Mutations in a nanobody designed against an Actinomycetes DUF5655 domain-containing protein

Target sequence: MAQQRPASAESTPEQVFSNSPERLRIYEAVGRALSGAVPATVHTTISQVAFRNRRGFAYVWNPRRHLKTDVPAVLSIVLPRRLESSRFKEIVHPSPGVWMHHLELRTVEDIDDEVAGWLEEAFAAAG

Starting nanobody sequence: QVQLVESGGGLVQPGRSLRLSCAASGYISDFDSMAWYRQAPGKQRELVASIVFEDYIYYADSVKGRFTISRDNGKNTVYLQMNSLKPEDTAVYYCNVGNGKYWGQGTQVTVSS

Predicted complex (target, then binder):
Amino acid sequence: MAQQRPASAESTPEQVFSNSPERLRIYEAVGRALSGAVPATVHTTISQVAFRNRRGFAYVWNPRRHLKTDVPAVLSIVLPRRLESSRFKEIVHPSPGVWMHHLELRTVEDIDDEVAGWLEEAFAAAG
Amino acid sequence: QVQLVESGGGLVQPGRSLRLSCAASGYISDFDSMAWYRQAPGKQRELVASIVFEDYIYYADSVKGRFTISRDNGKNTVYLQMNSLKPEDTAVYYCNVGNGKYWGQGTQVTVSS
Repeated sequence: MAQQRPASAESTPEQVFSNSPERLRIYEAVGRALSGAVPATVHTTISQVAFRNRRGFAYVWNPRRHLKTDVPAVLSIVLPRRLESSRFKEIVHPSPGVWMHHLELRTVEDIDDEVAGWLEEAFAAAG
Repeated sequence: QVQLVESGGGLVQPGRSLRLSCAASGYISDFDSMAWYRQAPGKQRELVASIVFEDYIYYADSVKGRFTISRDNGKNTVYLQMNSLKPEDTAVYYCNVGNGKYWGQGTQVTVSS
């Protein structure tokens, strides 16, 4: 029997991405990359969609809601180490053992095998 | 422009509780961390607690088990519940948003008999 979780007042990915087909296609591509590789669960807030193992390890959000930008979506990947890649717009270290890597996503093709590998490592580290 | 307004500080006796609030106005990125720092006279500012994406919560060892950070993204507000206060917790407490980008003016917490 599936466990019941409260769903009242829960946000939807459509709301997070302002019902933009472009942004939703990119978000959905992140979901497809993950569902084919790892058994992550999904939790949506008013501002982001979180992919979780025991803890959240990947977050997809709509930067236009908060910044003047033409970037459709951002993927934030959490690891206990700093990744070596110039692809990240910003890498921050907000607390010991937490490295937050922000990847701008402009097309679904940005979610390639390299990104999938980072997501698998992040999933495993969030266990 | 982001403005941070802290509230809830004050003078309390040891063992009592306070709840700090920090309300952010203006444009706030939801990917940003929210945190509380404190600075006692003559000491460096230290990280007390932080919360990122509601999943990654950190506490300084000196406050673990006594302090609880939480956030309400619907109100752009971060809270610090401070229980079992000790004289050593006396400091100005600063709200921080955006991993160092935005700081409040601070709210004084004084714990003494």

The target was a DUF5655 domain-containing protein from Actinomycetes, possibly a single domain of it. The site spanned strands, adjoining loops and the helical residue His66. In the binder's CDR1 loop, Ser29 lay against target His66, Asp30 hydrogen-bonded to target Ser47, and Phe31 rested on target Trp61. In CDR2, Val52 and Phe53 both met target Met100, while Asp55 formed a salt bridge with target Arg52. Binder Tyr56 sat among target Arg55, Gly56, Val78 and Val98, and binder Tyr58 covered target Ser95 and Pro96.

Nothing was measured in the laboratory: all structures and effects on binding were computed. Numbering is sequential along each chain and follows no antibody scheme. In each round, a script mutated the best binder so far, called the template.

Round 1 changed aspartate 55 to glutamate and tyrosine 58 to arginine, producing weaker predicted binding. The variant could not be placed reliably, so its contacts were unknown. The longer acid may have fitted poorly between target Arg52 and Tyr59, or arginine may have been a poor substitute for a ring against target Pro96.

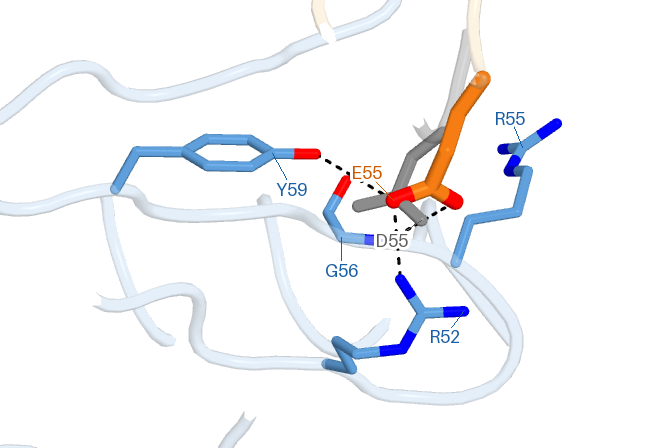
Aspartate 55 to glutamate near target Arg52 and Tyr59, with the old side chain gray, the new one orange and target residues blue. Only one of the repeated predictions is pictured each time, with dashes for its possible hydrogen bonds; the text counts only contacts that most of the models share.

Following glutamate 54 to aspartate and tyrosine 58 to leucine in round 2, the target was predicted to be bound less well than by the template. Position 54 stayed marginal, but Leu58 lost the tyrosine's contact with target Ser95 and Pro96, suggesting that this loop suited a ring. The binder also shifted, bringing its Asn73 against target Ile46.

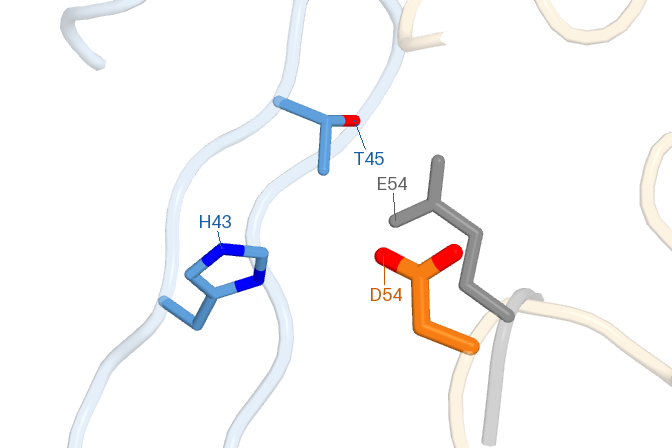
Glutamate 54 to aspartate near target His43 and Thr45.

In round 3, changing tyrosine 27 to lysine left the nanobody a weaker predicted binder. The tyrosine had only grazed target His66, and the lysine found no lasting partner. The binder shifted: Asp30 traded its hydrogen bond to target Ser47 for a backbone bond to target His66, and Phe31 left target Trp61. Even a peripheral residue apparently helped to seat CDR1.

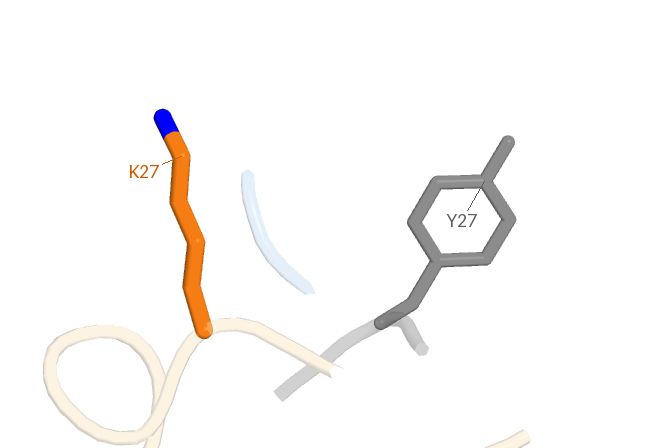
Tyrosine 27 to lysine, with the two binders superposed.

In round 4, modelled binding strength with isoleucine 28 to serine and tyrosine 56 to lysine was far lower than for the template. No dependable complex emerged. Ile28 had made no stable target contact, whereas Tyr56 had contacted target Val78 and Val98 and bonded to the Gly56 backbone. Replacing that ring with a positive charge beside target Arg55 was the likelier cause.

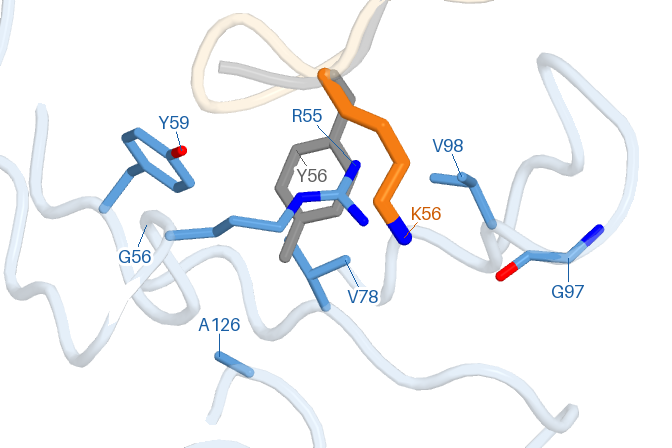
Tyrosine 56 to lysine, superposed near target Arg55, Gly56, Val78 and Val98.

Round 5 set phenylalanine 31 to histidine against the template, and the predicted advantage went to the variant. His31 kept the contact with target Trp61 and added one with target His66. A smaller, polar ring plausibly suited this partly polar patch. The variant became the template.

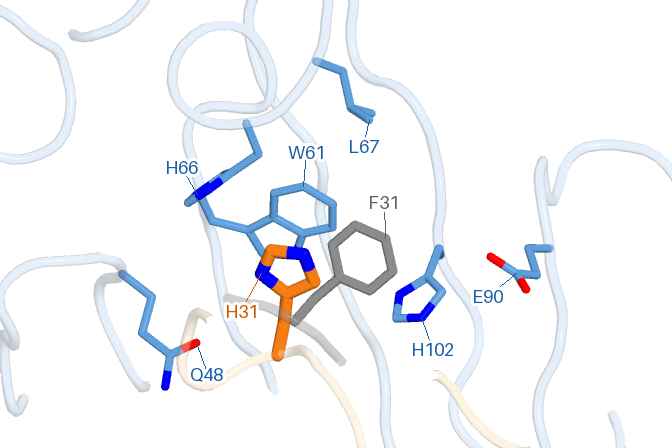
Phenylalanine 31 to histidine near target Gln48, Trp61, His66 and His102.

Round 6 combined aspartate 30 to glutamate, histidine 31 to phenylalanine, asparagine 99 to glycine and lysine 101 to threonine, producing weaker computed binding. Glu30 preserved the hydrogen bonds to target Thr45 and Ser47, but Phe31 lost target His66, and the two CDR3 positions lost touch with target Val92 and Glu90. The result agreed with round 5, although the reversal at position 31 was not isolated here.

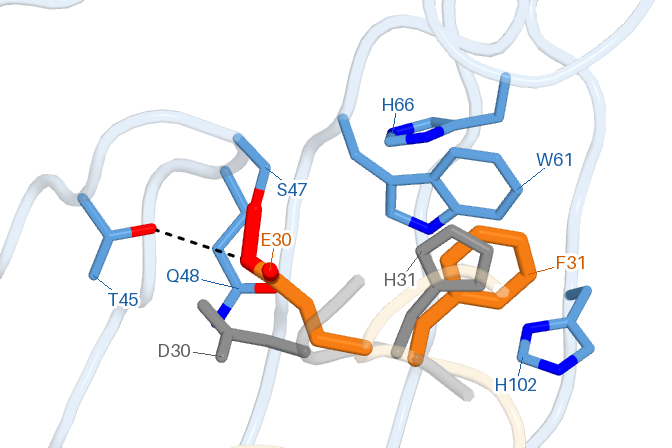
Aspartate 30 to glutamate and histidine 31 to phenylalanine near target Ser47, Trp61 and His66.

After histidine 31 to tryptophan and aspartate 55 to threonine in round 7, the target was expected to be bound far worse than by the template. The variant's placement was uncertain. Tryptophan may have been too bulky beside target Trp61, and neutral threonine could not supply the salt bridge to target Arg52.

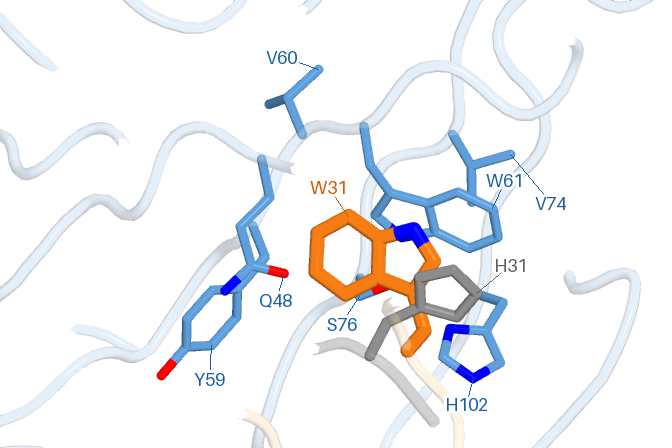
Histidine 31 to tryptophan, superposed near target Gln48, Trp61 and His102.

In round 8, changing tyrosine 27 to glycine, aspartate 30 to glutamate, tyrosine 56 to phenylalanine and tyrosine 58 to histidine left a far weaker predicted binder. No trustworthy arrangement was found. All three tyrosines had touched the target, at His66, around Gly56 and at Pro96, respectively. Phenylalanine lacks the hydroxyl that probably bonded to the target backbone, but blame could not be apportioned.

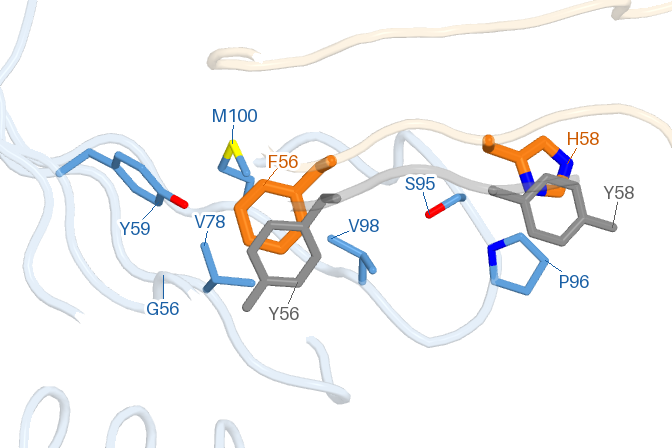
Tyrosine 56 to phenylalanine and tyrosine 58 to histidine near target Gly56, Val78 and Pro96.

Round 9 introduced aspartate 30 to threonine, valine 52 to threonine, phenylalanine 53 to tyrosine and glutamate 54 to asparagine; computed binding strength was far below the template's. The new contacts could not be established. The mutations added hydroxyls to both residues flanking hydrophobic target Met100 and removed two acids, including Glu54, which in this template engaged target His43 and Arg52. Either effect could have mattered.

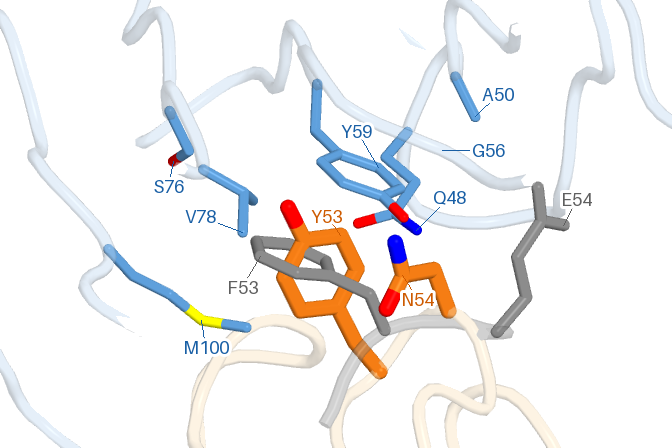
Phenylalanine 53 to tyrosine and glutamate 54 to asparagine, superposed near target Gln48, Tyr59 and Met100.

Round 10 compared aspartate 55 to histidine with the template, and the template held a large predicted advantage. Asp55 had paired with target Arg52, touched target Arg55 and bonded to the target Gly56 backbone. With histidine, the binder had no well-defined position. This single mutation suggested that a small acid suited the arginine-lined patch.

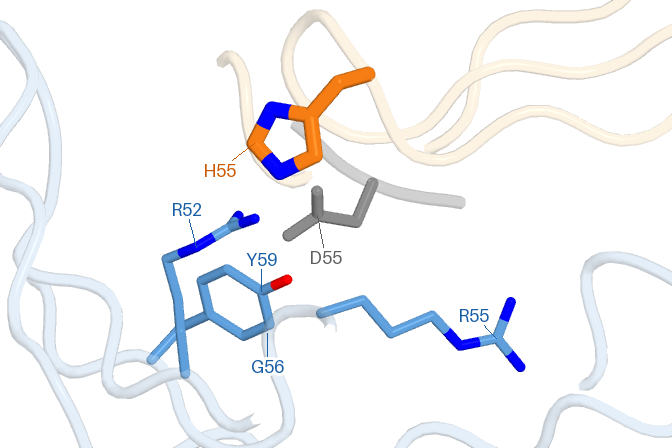
Aspartate 55 to histidine, superposed near target Arg52, Arg55, Gly56 and Tyr59.

In round 11, tyrosine 27 to serine, serine 29 to tyrosine, glutamate 54 to alanine and asparagine 99 to tryptophan produced weaker modelled binding. Tyr29 took over the contact with target His66 from position 27, and Trp99 reached target Pro94 as well as Val92. However, Ala54 gave up the bonds to target His43 and Arg52, and binder Asp55 slipped off target Arg55. The new aromatic contacts apparently did not offset these losses.

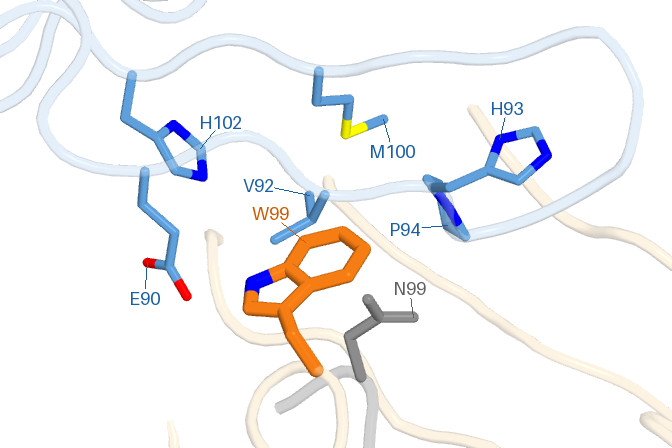
Asparagine 99 to tryptophan near target Val92, His93 and Pro94.

Following aspartate 30 to glutamate and phenylalanine 53 to valine in round 12, the target was predicted to be bound better than by the template. Val53 still met target Tyr59 and Met100 but no longer touched target Gln48 or Ser76. Glu30 bonded to target Ser47 and Gln48, and binder His31 gained hydrogen bonds to target Gln48 and, through its backbone, target His102. The smaller valine may have opened Gln48 to CDR1, though neither mutation was tested alone. Binder Asp32 now lay near the like charge of target Glu90. Both mutations entered the template.

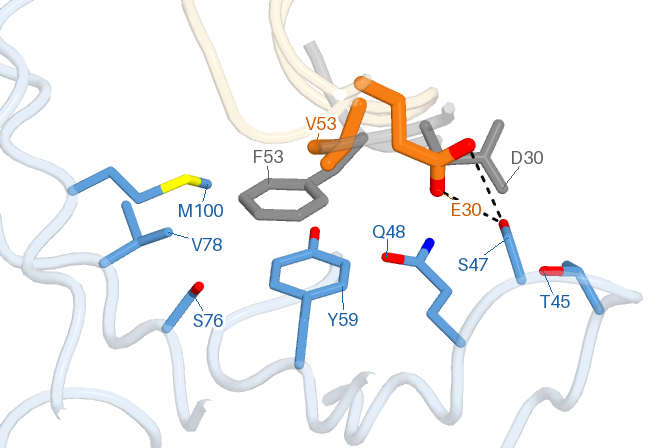
Phenylalanine 53 to valine and aspartate 30 to glutamate near target Ser47, Gln48, Tyr59 and Met100.

In round 13, changing glutamate 30 to tyrosine, valine 52 to aspartate, tyrosine 56 to tryptophan and asparagine 99 to valine left a far weaker binder in the prediction. The complex was too uncertain to interpret. A charge against target Pro94 and Met100 was probably costly, and the other mutations endangered hydrogen bonds to target Ser47, Gln48, Gly56 and His93.

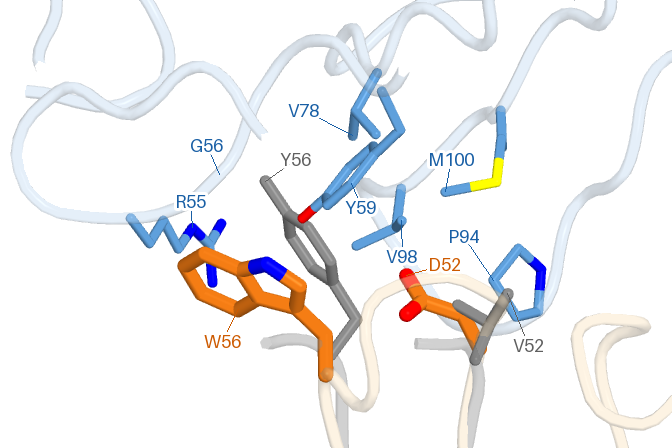
Tyrosine 56 to tryptophan and valine 52 to aspartate, superposed near target Gly56, Pro94 and Met100.

Round 14 introduced histidine 31 to glutamate, serine 50 to asparagine, valine 53 to isoleucine and aspartate 55 to asparagine; expected binding strength was far lower than for the template. The binder docked differently. Glu31 took the salt bridge with target Arg52, Asn55 moved to target Pro94, Asn50 lost the serine's bond to that proline's backbone, and Ile53 kept only target Tyr59. Moving an acid from CDR2 to CDR1 may have encouraged the rearrangement.

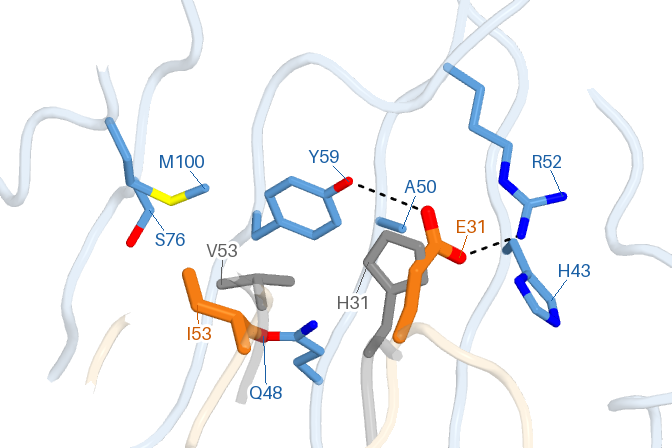
Histidine 31 to glutamate and valine 53 to isoleucine, superposed near target Gln48, Arg52 and Tyr59.

Round 15 set valine 52 to isoleucine and asparagine 99 to glycine against the template, and the predicted advantage lay heavily with the template. In a different binding orientation, Ile52 lay on target Trp61, His66 and Leu67 instead of Pro94 and Met100. Gly99 bonded through its backbone to target Arg65, whereas the asparagine had held target Val92 and His93. The contacts did not explain why the binder moved.

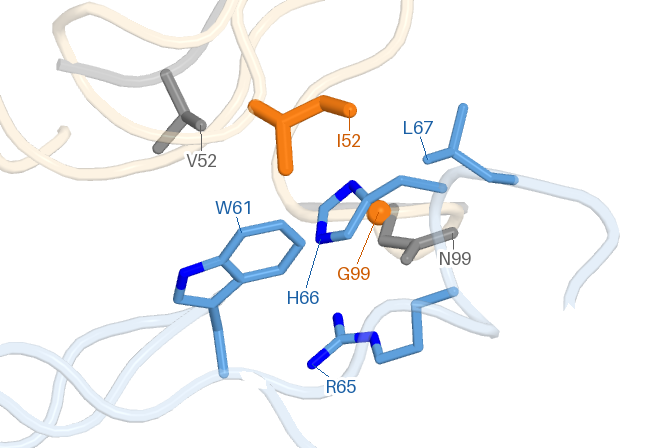
Valine 52 to isoleucine and asparagine 99 to glycine, superposed near target Trp61, Arg65 and His66.

In round 16, glutamate 30 to aspartate and histidine 31 to alanine produced much weaker predicted binding. Asp30 resumed its earlier contacts. Ala31 still touched target Trp61 but lacked the bonds to target Gln48 and His102, and binder Asn99 lost its bond to target His93. Histidine thus seemed to offer more than packing, although both mutations could have contributed.

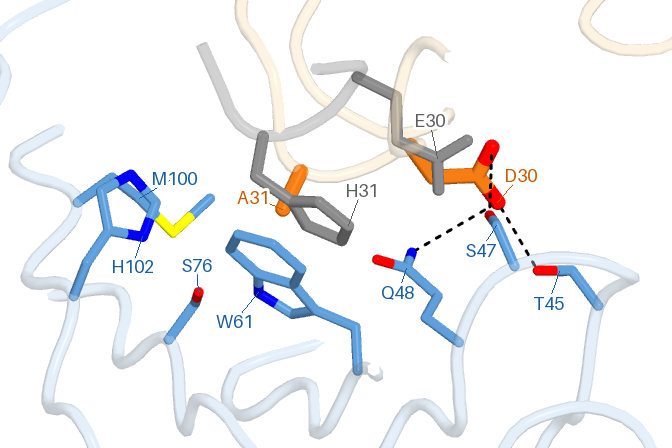
Histidine 31 to alanine and glutamate 30 to aspartate near target Ser47, Gln48, Trp61 and His102.

After aspartate 32 to tryptophan, valine 52 to isoleucine, asparagine 99 to glycine and glycine 100 to proline in round 17, the target was computed to be bound better than by the template. Trp32 replaced a like-charge approach to target Glu90 with a hydrogen bond. Ile52 kept target Pro94 and Met100 and added Val92, and binder Leu47 reached target Ser95. Gly99 and Pro100 only brushed the target, while binder Glu30 lost its bond to target Gln48 and binder Lys101 its salt bridge to target Glu90. Because two of these mutations had fared badly in round 15, Trp32, Pro100 or both apparently changed their effect. All four were kept.

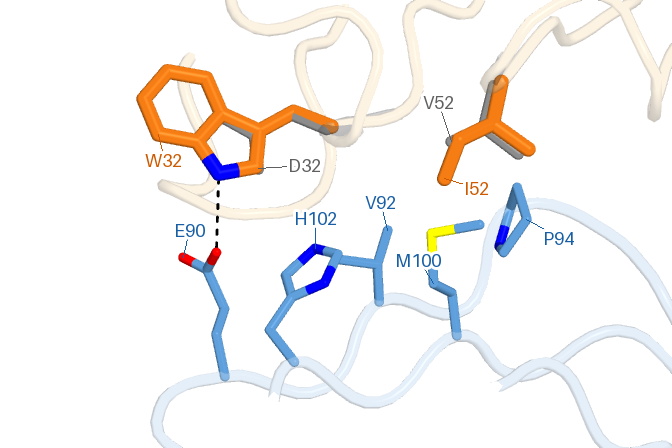
Valine 52 to isoleucine and aspartate 32 to tryptophan near target Glu90, Val92, Pro94 and Met100.

The round 17 variant was the best overall, with far better predicted binding than the starting nanobody. Its new residues were Glu30, His31, Trp32, Ile52, Val53, Gly99 and Pro100.

Final nanobody sequence: QVQLVESGGGLVQPGRSLRLSCAASGYISEHWSMAWYRQAPGKQRELVASIIVEDYIYYADSVKGRFTISRDNGKNTVYLQMNSLKPEDTAVYYCNVGGPKYWGQGTQVTVSS

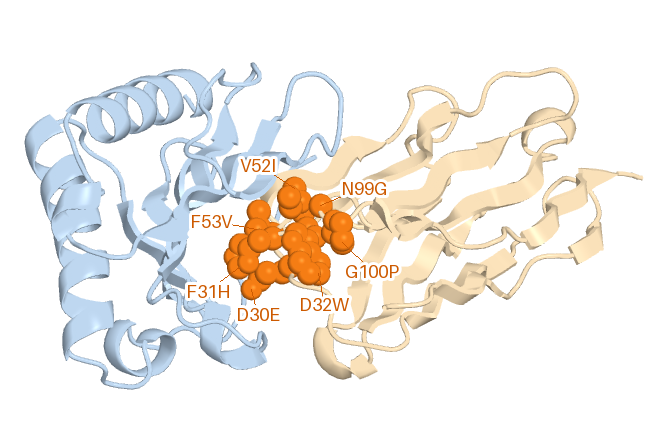
The final complex, with the target pale blue, the binder pale orange and side chains that differ from the start as orange spheres.

The predictions favored an interface carried by CDR1 and CDR2. In CDR1, they favored histidine at 31 to combine ring packing against target Trp61 with a hydrogen bond to target Gln48, and tyrosine over lysine at 27 beside target His66. With less direct evidence, they favored an acid at 30 for target Ser47 and an uncharged hydrogen-bond donor at 32 for target Glu90. In CDR2, they favored aspartate at 55 for target Arg52 and, judging from combined mutations, branched hydrophobic residues at 52 and 53 around target Met100, with tyrosines at 56 and 58 against the target's Gly56 and Pro96 loops. They disfavored variants that replaced Asp55, His31 or these tyrosines, or that made position 52 polar. Isoleucine at 52 with glycine at 99 was favored only alongside Trp32 and Pro100.